The binder covers a largely helical surface toward the C-terminal end of a tetratricopeptide repeat protein from Bacteroidota, where nonpolar side chains lie among charged and polar ones. The target sequence, possibly a single domain of the protein, is: MKLTLFLISICVLISCNSSEKKKNTNEKPVQAMISSPDYEAISLLGDTLYSQPPATTVVAKYTEKKEAFDKDPSVENYIWYGRFKAYLGKYNEAIDIYTKAIESFPNDARLYRHRGHRYISIRKFNKAITDLNKAAELIEGTENRVEPDGMPNAMNIPVSTLHGNIYYHLGLAHYLNQDMEAALAAYKKCLETSNNPDNMVSSTHWIYMILRRLGREEEAKSYLKPITADLKVIENSAYHKACLFYKGELQLSDINSEEEKDSSSNAALNYAIGNWLYYTGEPTRARVIFEDMVARDDWAAFGHIAAESDLKHNY

The starting design, a 63-residue minibinder, is: GVDLSKFSKSQLIVLLAHNSTDEQFDYVMEIANSDDENAEQKAMDQILEYLEEYYDRKEAEAQ

Co-folded model of the target and the binder:
């Protein structure tokens, strides 16, 4: 059903199949390559993935964090330097920063948690799992804490926590590896760390999808019971809407993923709908949605990567 | 009922995928894959027609 991607992507794939190669060939002289590729990753489908130009505000904040690091290479400044390097779209460089930090601070779970996230971004899921398991070991017996936002939400209220983020990304890495049982175990731990509606809806969304992939529909439904329309979510409106859709309390026409404030939220809703079609017996229609998703330039968004993984492994 | 003008092309395809019969969906795909130079626009017009019928019917059923 490649023709659906044709419909969604302006129908240029067939006539411009050699022109899709043009993007890769026009940008870089292969013969002149020294030692560093100018791309960040190769997708699971074999596409070359490039950084997008960063916003001017991101560049400014990166410069501030780099200067702080140059003055004082504390673990805190390593973390912020690496985080803003990644926001520039330089995921491999961010990984190198965290790797160097680990040489000096091998017992700080945050370094493994942030490096694990960027291994996911560049499609190195097994390396992500190794790092996130190490982070999980290091937090054992410790008190959970709020993890400061790199890019604050509109209310400037951070909702995520260190323990929650470790299990969230561990579950994600397993899901993207198509290991649904391991993903479920991690997201159940993620839900146990929840202390606000945002964490509850995001954990529940992933648990629901995983249980449906495993054929455990009644158990999946039971997790939705606490998710109500009146929950006060700050960041995770996309996951909240997805859960309400799963419950039959929100119609698809009430959801416009293009109205979400960022590409991550947009991709999360599109993946939720495509995945719903997949496990409810419409894999050909799901494929149409997944193919449209992977044609977009938001290749670091978790929903994009999930659609990419499903296309690679399940079709 | 539903104001379809607020949705992008991609979202209209998602709505069709969720709310169409197999015959409707296959027909849209047939139009999209035709040799017609206007195939994309004709497919989108057909999507809008099917979705308008679907939501009009759902509104009538809710009466």
């Amino acid at each position: 059903m490649k023709l659906t991607l044709f419909l969604i992507s302006i129908c240029v794939l067939i006539s411009c199949n050699s022109s899709e190669k043009k993007k890769n060939t026009n940008e870089k002289p292969v013969q002149a390559m020294i030692s560093s590729p100018d791309y960040e990753a190769i997708s699971l489908l074999g596409d070359t993935l490039y950084s997008q130009p960063p916003a001017t505000t991101v560049v400014a904040k990166y410069t501030e964090k780099k200067e702080a690091f140059d003055k004082d290479p504390s673990v805190e400044n390593y973390i912020w330097y690496g985080r803003f390097k990644a926001y520039l779209g330089k995921y491999n460089e961010a990984i190198d920063i965290y790797t160097k930090a680990i040489e000096s601070f091998p017992n700080d779970a945050r370094l493994y948690r942030h490096r694990g996230h960027r291994y996911i971004s560049i499609r190195k899921f097994n390396k992500a799992i190794t790092d996130l398991n190490k982070a999980a070991e290091l937090i054992e017996g410790t008190e959970n804490r709020v993890e400061p936002d790199g890019m604050p939400n509109a209310m400037n209220i951070p909702v995520s926590t260190l323990h929650g983020n470790i299990y969230y990304h561990l579950g994600l890495a397993h899901y993207l590896n198509q290991d649904m049982e391991a993903a479920l175990a991690a997201y159940k731990k993620c839900l146990e760390t929840s202390n606000n509606p945002d964490n509850m809806v995001s954990s529940t969304h992933w648990i629901y999808m995983i249980l449906r992939r495993l054929g455990r529909e009644e158990e999946a439904k039971s997790y939705l019971k606490p998710i109500t329309a009146d929950l006060k979510v700050i960041e995770n409106s996309a996951y909240h809407k997805a859960c309400l859709f799963y419950k039959g309390e929100l119609q698809l026409s009430d959801i416009n993923s293009e109205e979400e404030k960022d590409s991550s939220s947009n991709a999360a809703l599109n993946y939720a709908i495509g995945n719903w079609l997949y496990y409810t017996g419409e894999p050909t229609r799901a494929r149409v949605i997944f193919e449209d998703m992977v044609a977009r330039d938001d290749w670091a968004a978790f929903g994009h990567i999930a659609a990419e993984s499903d296309l690679k492994h399940n079709y | 009922g539903v104001d379809l003008s607020k949705f992008s092309k991609s979202q209209l395809i998602v709505l069709l995928a969720h709310n169409s019969t197999d015959e409707q969906f296959d027909y849209v795909m047939e139009i999209a894959n035709s040799d017609d130079e206007n195939a994309e626009q004709k497919a989108m017009d057909q999507i809008l027609e099917y979705l308008e019928e679907y939501y009009d019917r759902k509104e009538a059923e809710a009466q």

Every structure and every effect on binding described here is predicted by computation, not measured. Each variant is compared with the parent, meaning the best design so far.

What would you expect Asn19→Met, Phe25→Met and Ala32→Arg in the binder to do to binding strength?

Prediction: Probably weaken it greatly. In the parent, Phe25 on helix 2 rests against the target's Arg285 and Val288, while binder residues Asn19 and Ala32 only graze the target. The variant cannot be placed reliably, so there are no new contacts to show which replacement is responsible. The parent stays.

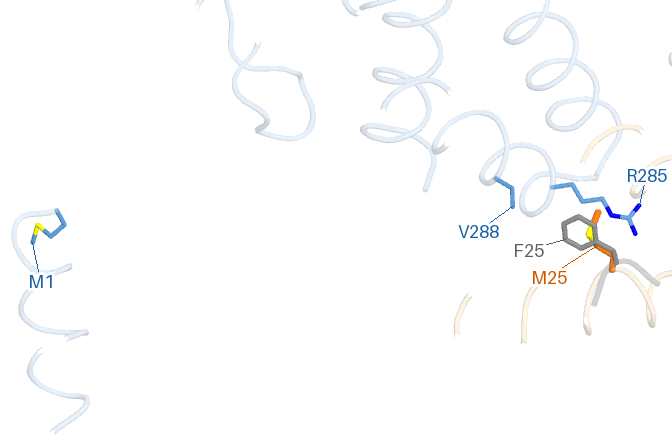
Phe25→Met near target Met1, Arg285 and Val288, with the old side chain gray, the new one orange and target residues blue. Each close-up shows one of several predicted models, with close polar atoms joined by dashes; the text goes by what most predictions agree on, which may be fewer bonds.

Suppose only variants predicted to bind better are worth making. Does Ala17→Asn with Asn19→Glu and Asn33→Lys qualify?

Prediction: It doesn't; binding falls sharply, and the parent stays. Ala17, on binder helix 1, sits against target Ile289 and hydrogen-bonds through its backbone to target Arg285; the other replaced residues hardly reach the target. A larger, polar asparagine may fit poorly there, but no dependable complex emerges to support that inference.

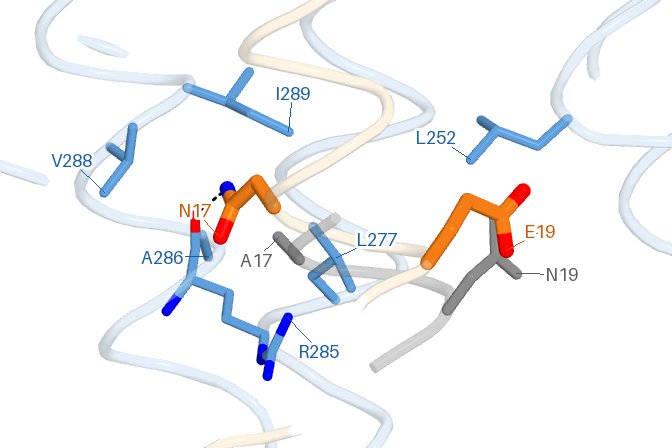
Ala17→Asn and Asn19→Glu, with target residues including Leu252, Arg285 and Ile289.

What does Leu16→Phe do to computed affinity for the target?

Prediction: Raises it greatly, and this variant becomes the parent. Either side chain at this helix 1 position only brushes target Arg285, so direct contact does not explain the gain. Elsewhere, binder Ile13 meets target Asp292 and binder Phe25 meets target Thr284, while binder Ser8 and His18 leave target Glu258 and Phe245, respectively. The larger ring may alter how the binder's helices settle together.

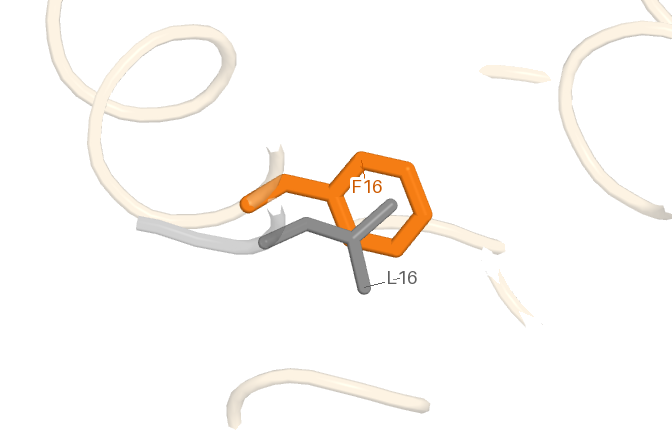
Leu16→Phe, with no target residue near enough to draw.

Up, down, or flat: modelled binding after Phe25→Leu?

Prediction: Down, so Phe25 stays. Its ring on helix 2 spans target Thr284, Arg285 and Val288, whereas leucine reaches only Arg285. Both are hydrophobic, which suggests that the ring's breadth matters. A new hydrogen bond from binder Ser10 to target Asn270 apparently does not compensate.

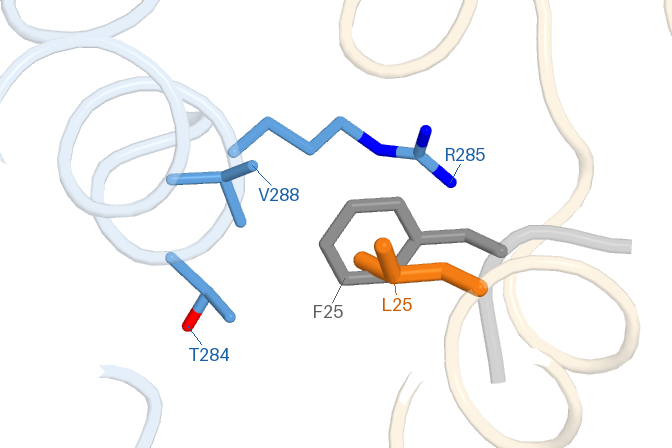
Phe25→Leu beside target Thr284, Arg285 and Val288.

How would you expect Leu15→Met to affect binding, if at all?

Prediction: Probably hardly at all, and the parent is kept. On helix 1, leucine lies against target Leu252 and Ser253. Methionine retains the Leu252 contact, and binder His18 regains target Phe245. These similarly sized nonpolar side chains seem interchangeable here.

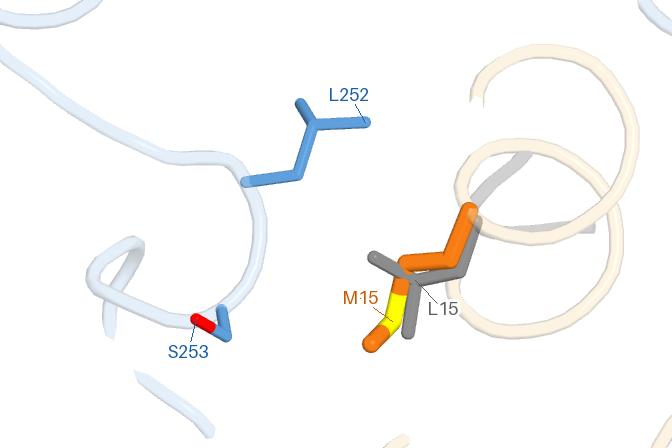
Leu15→Met beside target Leu252 and Ser253.

Does Ser10→Gln with Leu15→Val and Ala17→Trp qualify as a predicted improvement?

Prediction: It doesn't; binding drops steeply, and none is kept. On the parent's helix 1, Ser10 hydrogen-bonds to target Asp292 and Arg296, Leu15 touches target Leu252 and Ser253, and Ala17 nestles against target Ile289. The variant has no trustworthy bound arrangement. Tryptophan could crowd the space that alanine occupies, but its effect is not isolated.

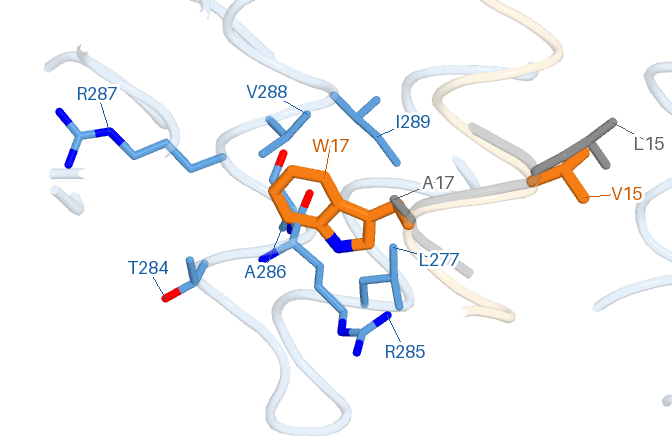
Ala17→Trp and Leu15→Val, overlaid on the parent's pose, with target residues including Leu277, Arg285 and Ile289.

What do Phe7→Val, Phe25→Met and Tyr55→Asn together do to predicted affinity?

Prediction: Reduce it greatly, so the parent stands. Binder loop residue Phe7 covers target Ser253, Asn256 and Ser257, and Tyr55 on binder helix 3 also meets Ser253; neither replacement holds a lasting contact. Met25 keeps target Val288 but gives up Thr284 and Arg285. Losing aromatic surface plausibly outweighs the contacts gained elsewhere, including a hydrogen bond from binder Ser8 to target Glu258.

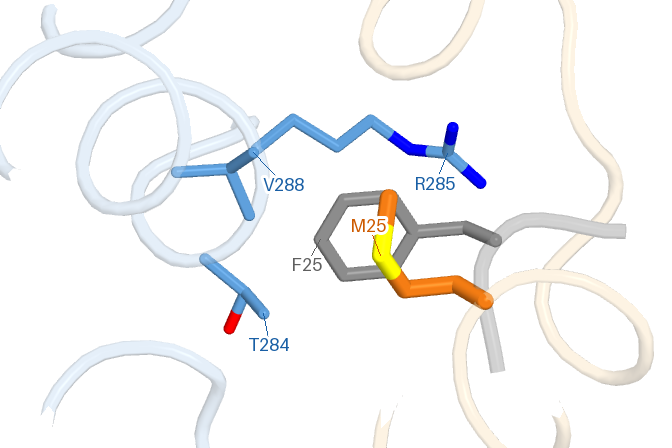
Phe25→Met beside target Thr284, Arg285 and Val288.

Up, down, or flat: computed binding after Lys9→Asp, Leu15→Met and Met29→Ile?

Prediction: Up, and all three pass into the new parent. On helix 1, position 9 trades a faint contact with target Ile10 for one with Arg296, whose positive charge might favor aspartate. Met15 keeps target Ser253 but not Leu252, and position 29 on helix 2 still only skims target Val288. Binder Ser10 loses its hydrogen bonds to target Asp292 and Arg296. These contacts do not clearly explain the gain, and no single replacement can take the credit.

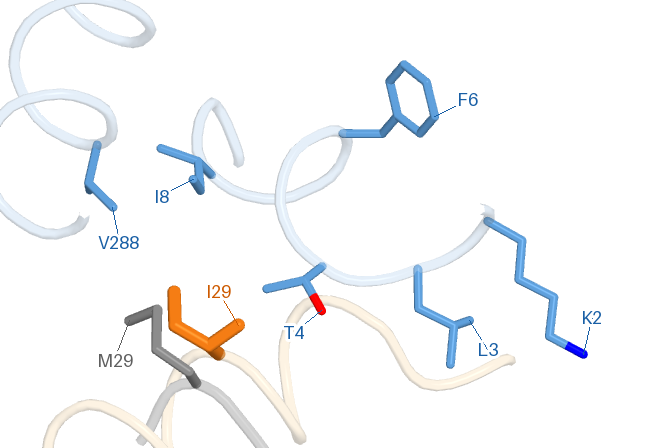
Met29→Ile, with target residues including Lys2, Leu3 and Val288.

What would you expect of binding after Ser10→Thr, Ser20→Leu and Asn33→Asp?

Prediction: Probably much weaker, and the parent is retained. In the loop after binder helix 1, Ser20 hydrogen-bonds to target Arg285 through both backbone and side chain; leucine, lacking a hydroxyl, keeps only the backbone bond. Position 10 switches its hydrogen bonding from target Asn266 to Asp292 and Arg296, Asp33 on helix 2 meets target Lys2, and the binder shifts. The lost serine bond is one possible cause.

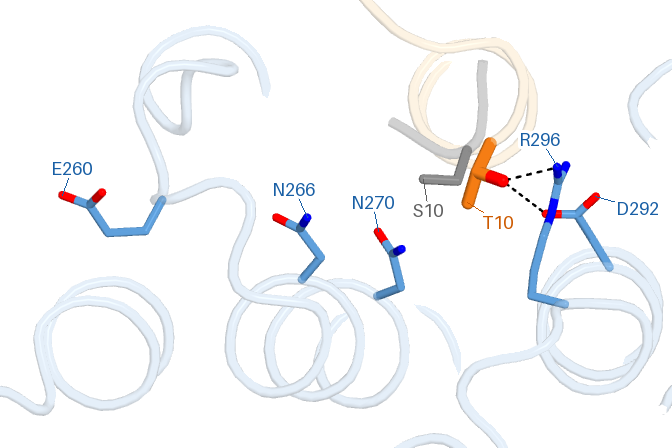
Ser10→Thr, with target residues including Asn266, Asp292 and Arg296.

If a variant must improve modelled binding, does Glu40→Ala qualify?

Prediction: It doesn't; binding is about flat, so Glu40 remains. This helix 3 glutamate has no persistent target contact in the parent. Alanine touches target Leu13, and other contacts appear with target Ser9 and Ile14, suggesting that added contact with this N-terminal stretch is worth little.

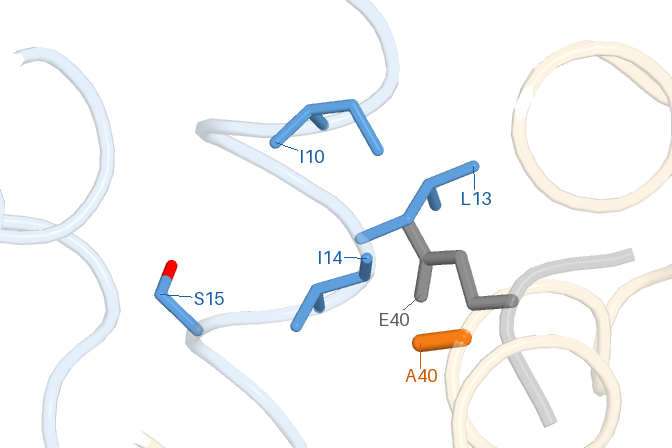
Glu40→Ala near target Ile10, Leu13, Ile14 and Ser15.

What do Ile13→Tyr, Phe16→Leu and Ala32→Leu do to expected affinity?

Prediction: Reduce it severely, and all are discarded. The parent's Ile13, on helix 1, leans on target Asp292, while its Phe16 and Ala32 make only glancing contacts. No convincing placement is found for the variant. Undoing the favorable Leu16→Phe likely contributes, though added bulk at positions 13 and 32 may matter too.

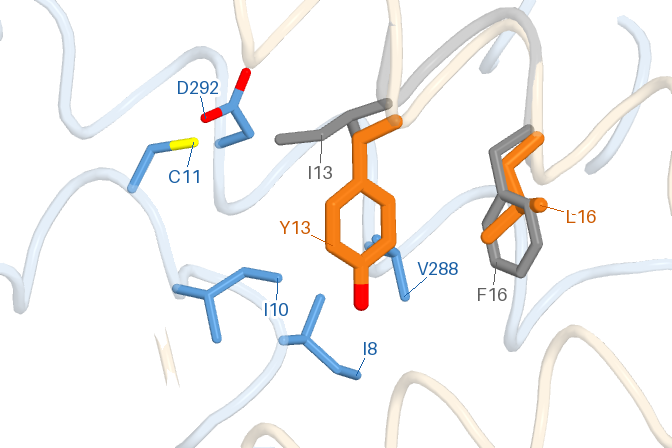
Ile13→Tyr and Phe16→Leu, overlaid on the parent's pose, with target residues including Ile10, Val288 and Asp292.

Up, down, or flat: predicted binding after Glu40→Arg?

Prediction: Essentially flat, leaving the parent in place. Unlike glutamate, the long arginine reaches from helix 3 to lie against target Leu13 and Ile14 and hydrogen-bond to the Leu13 backbone. As with alanine, extra contact here brings no evident benefit.

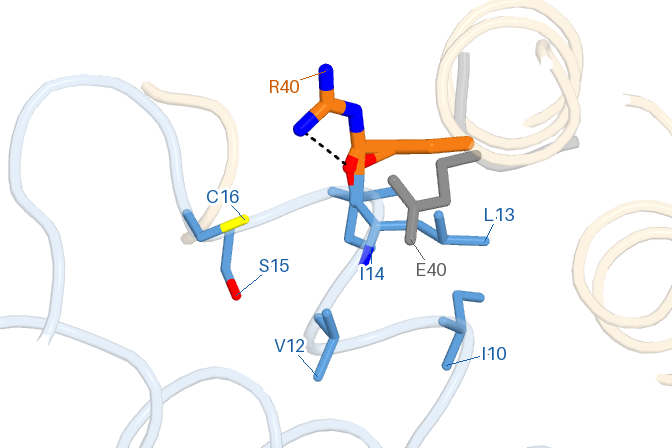
Glu40→Arg, with target residues including Ile10, Leu13 and Ile14.

What, if anything, would you expect Glu30→Ala to do to binding strength?

Prediction: Probably next to nothing, and the parent carries on. Neither residue at this helix 2 position holds on to the target, which may be why removing the charge matters so little.

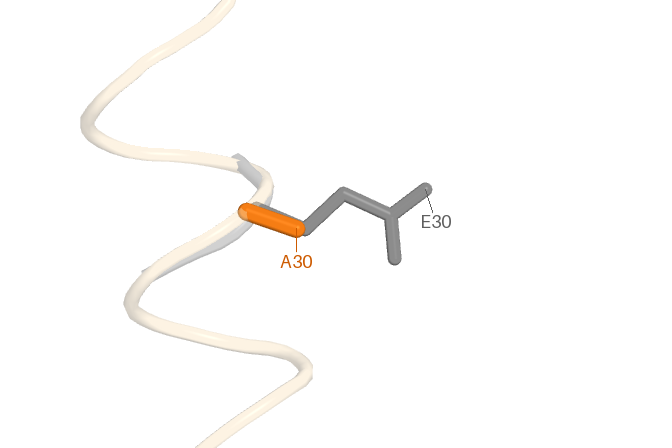
Glu30→Ala, with no target residue near enough to draw.

Does Phe7→Val, on its own, qualify as a gain in computed binding?

Prediction: It doesn't; binding goes far down, and Phe7 stays. The ring extends from its loop across target Ser253, Asn256 and Ser257, while the short valine scarcely reaches Asn256. The binder shifts, its Val2 leaving target Ser253 and its Val14 leaving target Asn270. Binder Ser10 and Gln11 form new hydrogen bonds without making up the loss, suggesting that the ring anchors this end of the interface.

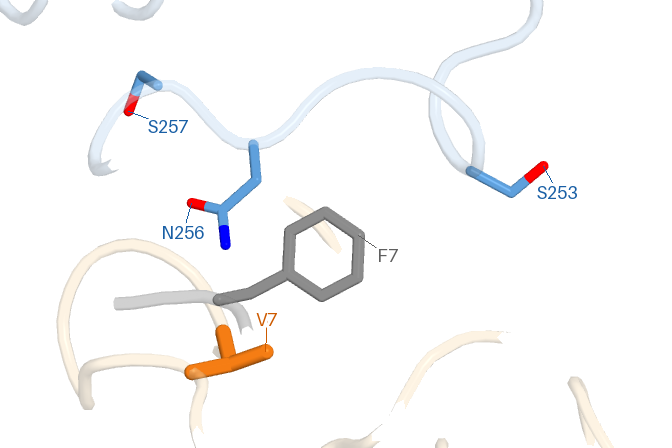
Phe7→Val beside target Ser253, Asn256 and Ser257.

The best design overall carries Lys9→Asp, Leu15→Met, Leu16→Phe and Met29→Ile. It is predicted to bind far better than the start, with a confidently modelled interface. Its sequence is: GVDLSKFSDSQLIVMFAHNSTDEQFDYVIEIANSDDENAEQKAMDQILEYLEEYYDRKEAEAQ

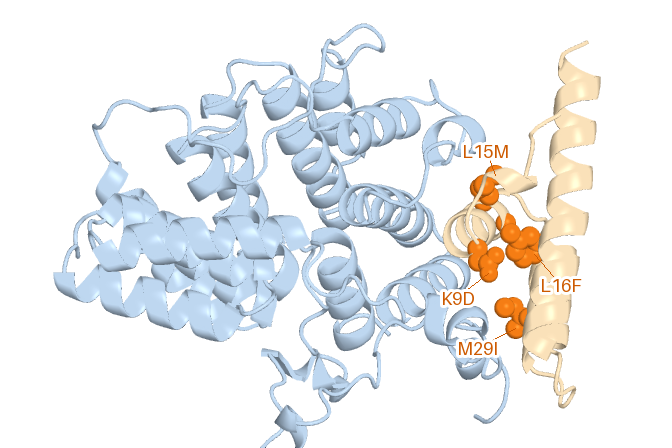
The whole final complex, with the target pale blue, the binder pale orange and side chains that differ from the start as orange spheres.

For this target, the predictions favor phenylalanine at three binder positions: 7, over target Ser253, Asn256 and Ser257; 25, across target Thr284, Arg285 and Val288; and 16, where the benefit seems indirect. Smaller aliphatic residues fare worse at each.

The modelled interface also sets binder Val14, Ala17 and His18 against a nonpolar patch that includes target Ile273, Trp276 and Ile289. Target Arg285 hydrogen-bonds to the binder's backbone and Ser20 hydroxyl, and forms a salt bridge with binder Asp22. This suggests keeping position 17 small, 20 able to hydrogen-bond and 22 acidic, although no variant isolates them.

Binder position 15 accepts leucine or methionine, and positions 30 and 40 tolerate the replacements tried. The predictions argue against trimming the phenylalanine rings, and against assuming that an added contact, especially near the target's N-terminus, means tighter binding.